User: The target is the Fe-S assembly protein IscX from Chloroflexota: MALMAVEERLNWDDTFGIVQCLKRSHPSVNFESLSLGTLCEWILALAEFDDDPSIVNDDILLQIFNTWYEEVNP

The starting minibinder is: SEAVDRARRLIVLIRILLNMLKELNARKGDAKSEEEIRRVREAKELAIRLIREHRTRLQRALDEMEDEDDDEEREELKEQFEELKKEAEELESQ

Folding the sequences together gives this model.
Amino acid sequence: MALMAVEERLNWDDTFGIVQCLKRSHPSVNFESLSLGTLCEWILALAEFDDDPSIVNDDILLQIFNTWYEEVNP
Amino acid sequence: SEAVDRARRLIVLIRILLNMLKELNARKGDAKSEEEIRRVREAKELAIRLIREHRTRLQRALDEMEDEDDDEEREELKEQFEELKKEAEELESQ
Repeated sequence: MALMAVEERLNWDDTFGIVQCLKRSHPSVNFESLSLGTLCEWILALAEFDDDPSIVNDDILLQIFNTWYEEVNP
Repeated sequence: SEAVDRARRLIVLIRILLNMLKELNARKGDAKSEEEIRRVREAKELAIRLIREHRTRLQRALDEMEDEDDDEEREELKEQFEELKKEAEELESQ
């Protein structure tokens, strides 16, 4: 139980996992004002996130953005 | 109706993606390295694919509205969709 709540190690390829963490940490997100730069900052701040920050690019961020939006607005 | 709600959410998502594509087109002009050029191109290709997928979903949602939805609302959403299609064609060609 505690391990499931705290210790996931997410990398840039784990789109679904990252989205689940973002839903918990930013439940009131306003997608219309969210820049990809801010999204990147939020992902890097996730305790569960453990990957090289220099790998990030807009392609990765767009995929995460789109998945997050669709999950919250099905 | 669910179709109306889905169409409105898709219109919002497409607008956001079109704004991002516009920003990527601007960065293409400022890119200085081969790696940066490649990354901008890849992001544009994904944005274009996502926009096309959501345009298809939007058309489907509009088609589902025919039976019991407000004609005025349906026509408004169709007009917004035509505007989005025109903007997408313009931005994708850049």

Where do they meet?

Model: Binder helices 1 and 2 cover a mostly helical site. The target offers hydrophobic F31, L34, L36, L62, F65 and Y69, acidic E32, D58, D59 and E70, and polar Q63, N66 and N73, with P74 at its end. Every structure and binding outcome here is predicted rather than measured.

User: Taking the starting binder as the parent, what does R9N/L13A do?

Model: Predicted affinity falls. Binder N9 keeps the backbone hydrogen bond to target Y69 but loses arginine's bond to the backbone of target P74. A13 still meets that tyrosine, with less surface to offer. Either change could be responsible.

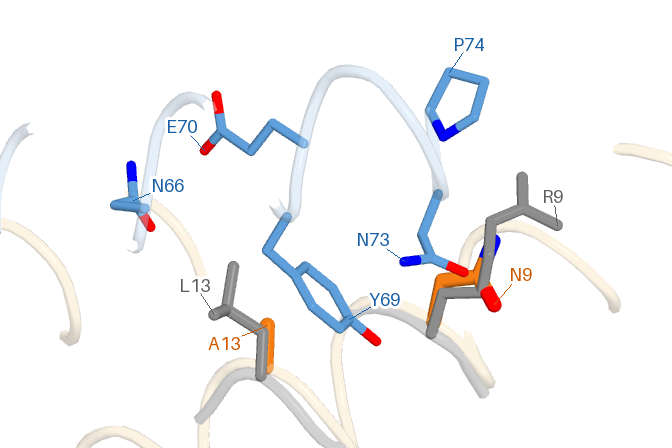
R9N/L13A near target Y69, N73 and P74, with old side chains gray, new ones orange and target residues blue. Only one of the repeated predictions is pictured each time, with dashes for its possible hydrogen bonds; the discussion ignores those that don't recur across predictions.

User: What about V12E/L24I?

Model: It underperforms in silico. Binder E12 hydrogen-bonds to target Y69 but sits beside target E32, where like charges probably repel. I24 also gives up leucine's packing against target D58.

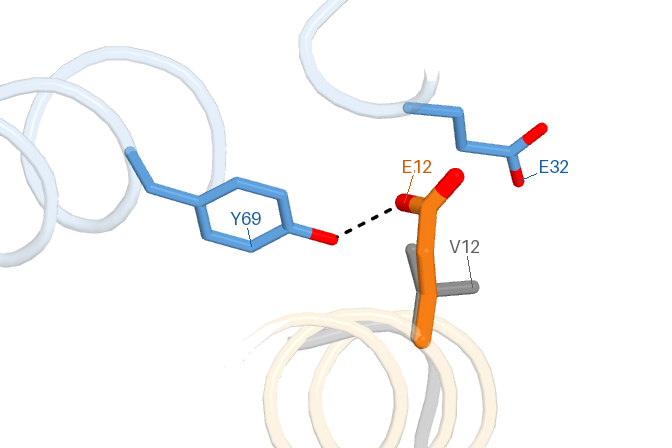
V12E beside target E32 and Y69.

User: And L13D/R57A?

Model: Predicted affinity falls sharply, and no reliable complex emerges. In the parent, L13 rests on target Y69 and R57 forms a salt bridge with target E70. Putting a charge against the ring and removing that bridge could both hurt.

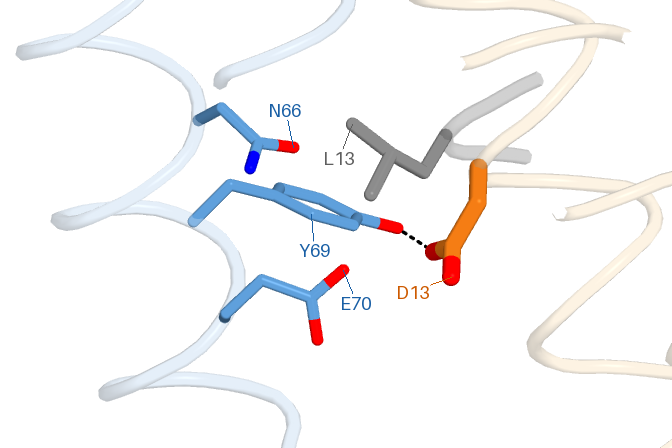
L13D with target N66, Y69 and E70.

User: How does L13A/L46A/A47M fare?

Model: It is predicted to be severely damaging. The alanines trim binder leucines that lie against target Y69, D59 and Q63, while methionine adds bulk near target L62. The binder's placement is too uncertain to tell which matters.

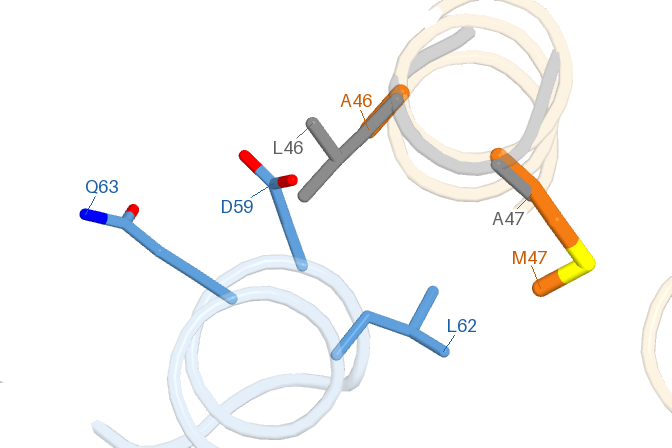
L46A/A47M near target D59, L62 and Q63.

User: What happens with L24F/D30G?

Model: This design outperforms in silico and becomes the parent. Binder F24 lies against target D58 as leucine does, perhaps covering more surface. Position 30 has no lasting target contact either way, though its change cannot be ruled out as a contributor.

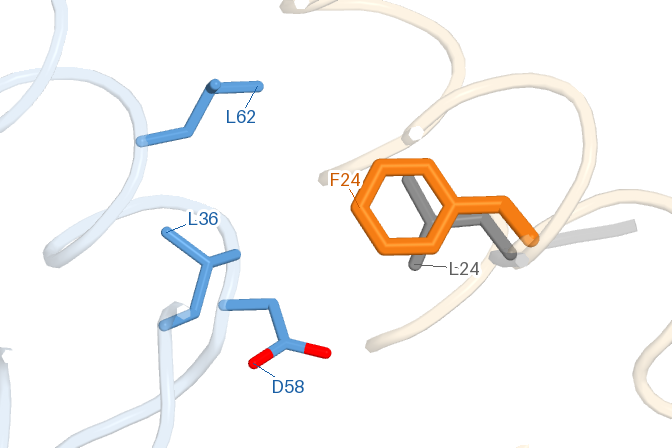
L24F among target L36, D58 and L62.

User: And R9N/M20F/E42S?

Model: Predicted affinity rises, and these changes carry forward into a new parent. Binder F20 packs against target L36, L62 and F65, and F24 now reaches both of those leucines, suggesting a better-filled hydrophobic patch. S42 replaces an acid near target D59 with a hydrogen bond to it. N9 again loses the bond to target P74. No single change can take the credit.

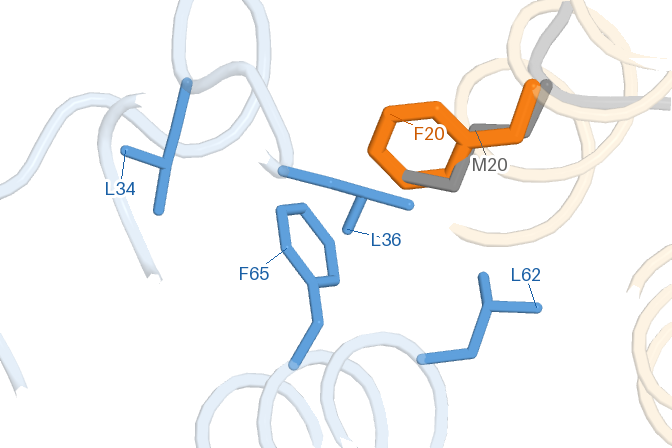
M20F among target L34, L36, L62 and F65.

User: What does L13A/F24L/L46V do?

Model: It is predicted to be damaging. Binder L24 only grazes target D58 and loses the ring's contacts with target L36 and L62. A13 and V46 keep their partners, so position 24 is a plausible cause, though all three side chains shrink.

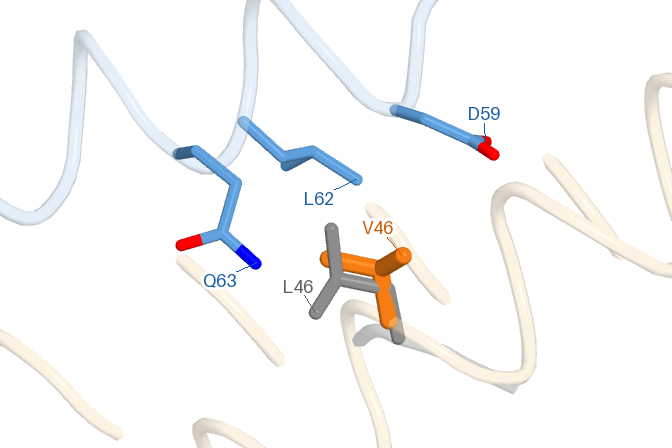
L46V near target D59, L62 and Q63.

User: How about N9Y/A47Y/H54N?

Model: It underperforms badly in silico. Binder Y47 gains a hydrogen bond to target D58 and packs against target L62, but F24 loses its packing, perhaps crowded out. N54 drops histidine's hydrogen bond to target N66, while Y9 keeps asparagine's contacts.

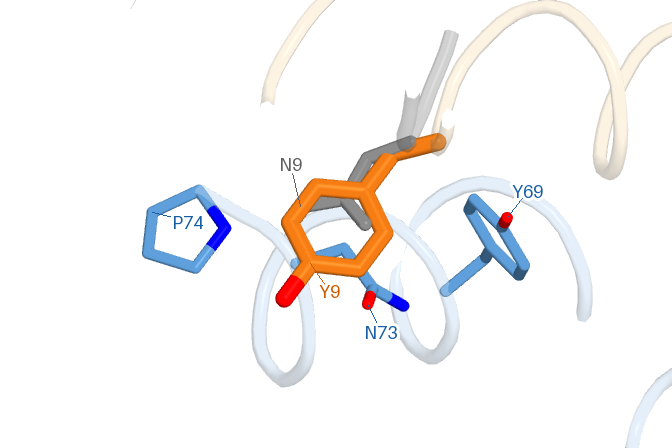
N9Y with target Y69, N73 and P74.

User: And R6L/V12T/L46V?

Model: These changes are predicted to be tolerated, with no clear gain, so the parent stays. Binder position 6 remains peripheral, T12 loses contact with target Y69, and V46 retains target D59 and L62 while adding Q63. New contacts from binder R39 to target V56 and N57 may offset the loss.

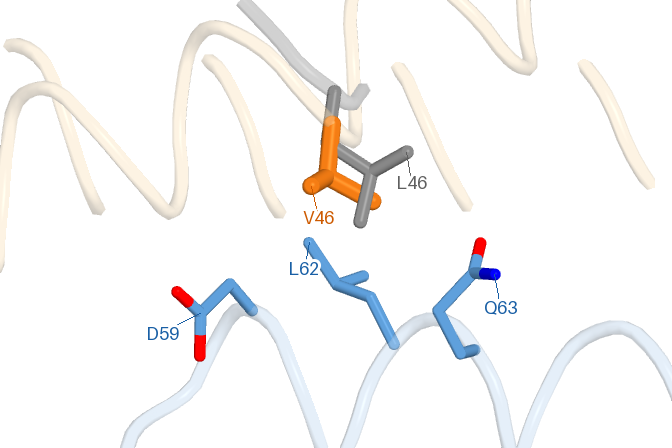
L46V beside target D59, L62 and Q63.

User: What about F24H/A43Y/A47L?

Model: Predicted affinity holds about level, and the parent is kept. Binder H24 makes no lasting contact, and R27 loses its salt bridge to target D58. However, Y43 packs against target L36, D58 and L62, the parent's F24 partners, and L47 also meets that last leucine. A ring from helix 2 can apparently stand in for one from helix 1.

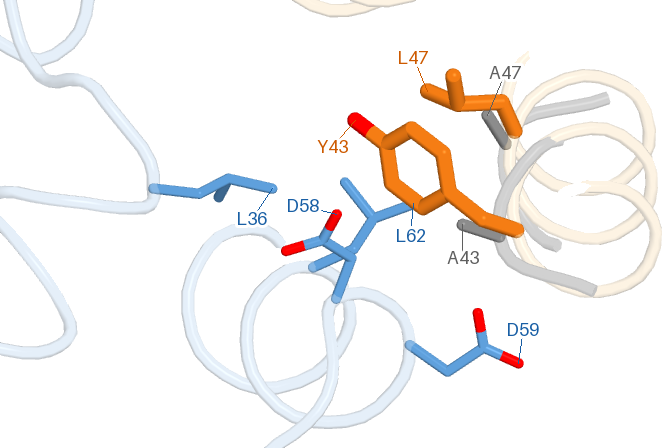
A43Y/A47L with target L36, D58, D59 and L62.

User: How does I16F/F20M/F24W compare?

Model: It underperforms in silico. Binder F16 leaves target F31 and E32 for L36 and L62, while M20 keeps only target L36. W24 hydrogen-bonds to target D58 but loses L36. The rearranged rings seem to fit the patch less well.

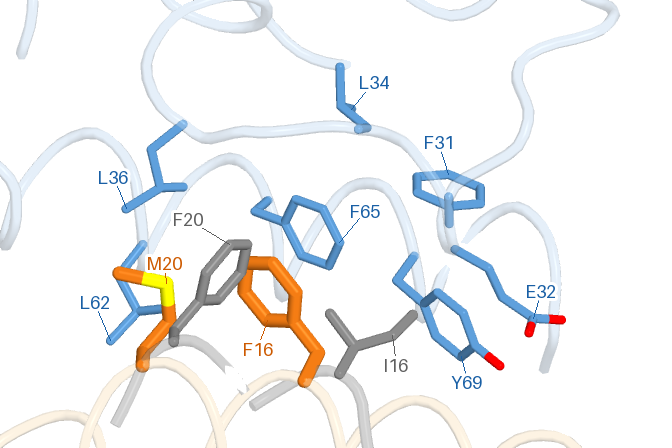
I16F/F20M near target F31, E32, L36, L62 and F65.

User: And F20L/F24L/S42T?

Model: Predicted affinity falls steeply. Binder L20 retains only target L36, L24 merely brushes target D58, and T42 touches target D59 without serine's hydrogen bond. Removing both rings probably leaves the hydrophobic patch underfilled.

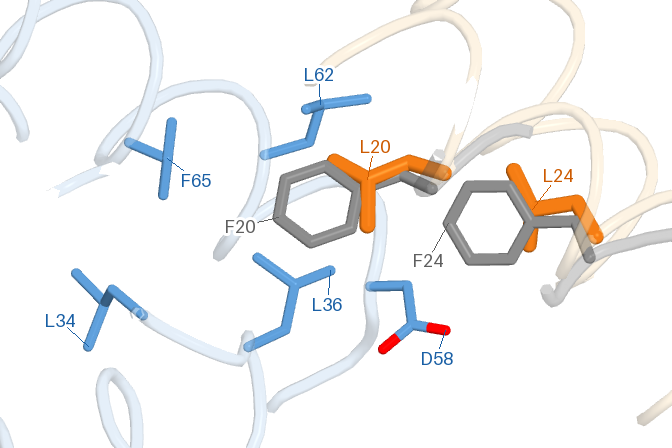
F20L/F24L with target L36, D58, L62 and F65.

User: What does F24L/R57L do?

Model: The pair is predicted to be damaging. Binder L24 again falls short of target L36 and L62, and L57 cannot form arginine's salt bridge with target E70. Either loss could account for it.

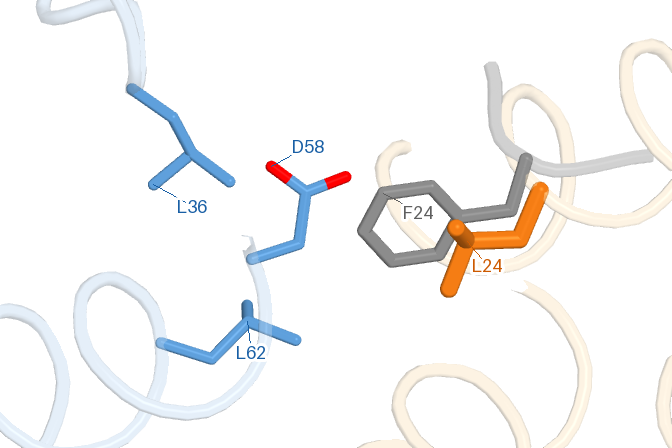
F24L near target L36, D58 and L62.

User: How about V12F/F20L?

Model: Predicted affinity falls. Binder F12 keeps valine's partners, target E32 and Y69. L20, however, loses target F65 and scarcely reaches L36 and L62, and binder F24 loses those leucines too. This suggests that the ring at 20 helps seat its neighbor.

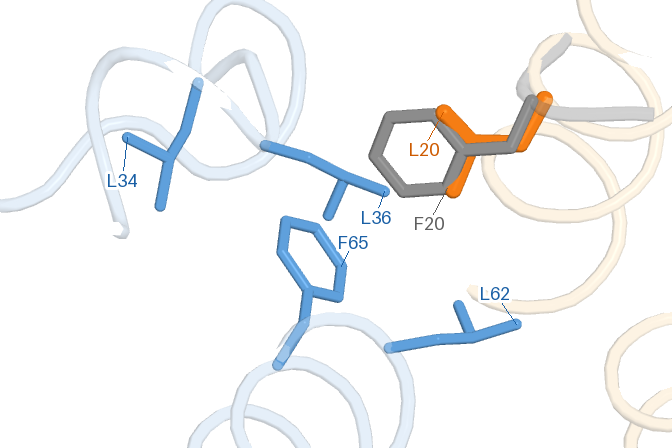
F20L among target L34, L36, L62 and F65.

User: And N9Q/L17A/L46I?

Model: This design underperforms by a wide margin in silico, with no dependable binding arrangement. In the parent, N9 meets target Y69 and N73, L17 skims target L62 and N66, and L46 rests on target D59 and L62. These contacts don't explain so large a drop from modest changes.

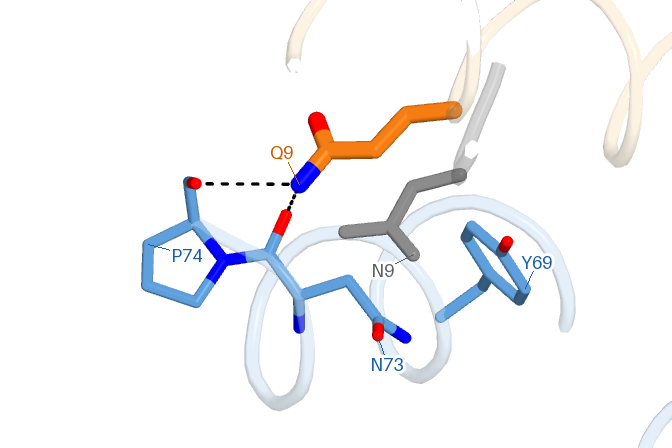
N9Q with target Y69, N73 and P74.

User: What happens with F20Y/A43R?

Model: It is predicted to be damaging. Binder Y20 keeps the ring's packing and hydrogen-bonds to the backbone of target L34. R43 gains a salt bridge with target D58 but loses the backbone hydrogen bond to target D59. The contacts give no clear cause, though burying polar groups may cost more than the new bonds repay.

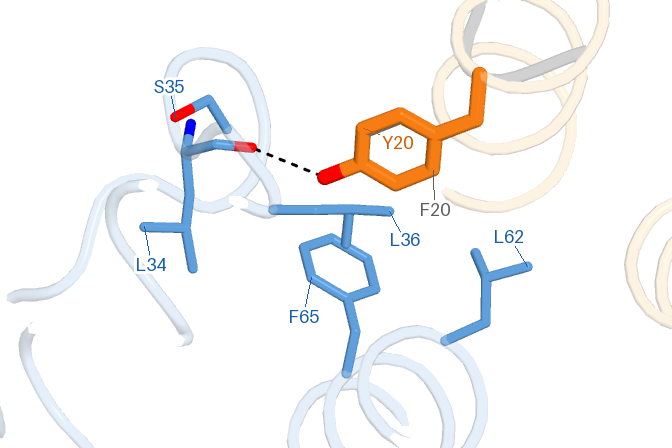
F20Y near target L34, L36, L62 and F65.

User: And I16T/S42H/L50F?

Model: Predicted affinity falls a long way. Binder T16, smaller and more polar, keeps target F65 but loses F31 and E32. H42 still hydrogen-bonds to target D59, though binder A43 no longer does, and F50 spreads from target N66 onto L62 and Q63. Lost packing at 16 is one plausible cause.

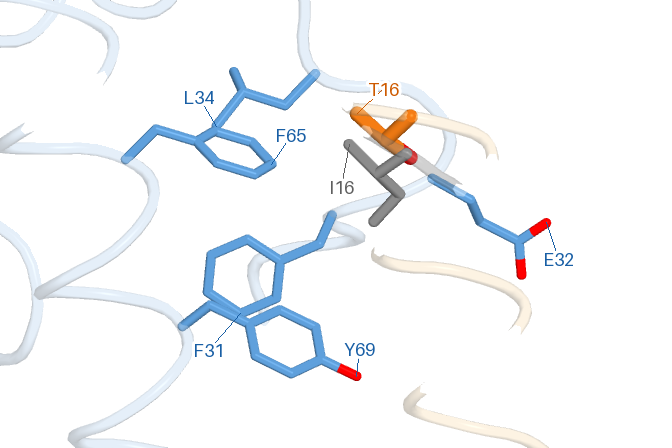
I16T with target F31, E32 and F65.

User: Which design is best overall?

Model: The one carrying R9N/M20F/L24F/D30G/E42S, which far outperforms the start in silico and has a confidently modelled interface: SEAVDRARNLIVLIRILLNFLKEFNARKGGAKSEEEIRRVRSAKELAIRLIREHRTRLQRALDEMEDEDDDEEREELKEQFEELKKEAEELESQ

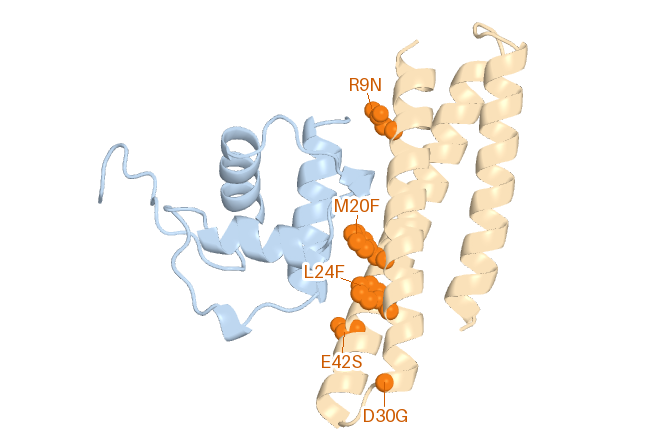
The final complex, with the target pale blue, the binder pale orange and side chains that differ from the start as orange spheres.

User: What does this target want from a binder?

Model: The predictions favor aromatic cover over target L36, L62 and F65, supplied by binder F20 and F24, although Y43 with L47 can apparently replace F24. Alongside, they favor hydrophobic I16 against target F31 and F65, and L13 against target Y69. Binder position 46 can hold leucine or valine.

Around this core, the favored design pairs binder R27 and R57 with target D58 and E70. Binder S42 and the A43 backbone hydrogen-bond to target D59, H54 to target N66, and N9 to target Y69 through a backbone bond.

Since the changes come in groups, the cautions are inferences. The predictions disfavor acids at binder positions 12 and 13, smaller side chains at 13 and 16, leucine at 20 or 24, and removing R57. Extra hydrogen bonds or salt bridges do not by themselves raise predicted affinity, especially when the central packing suffers.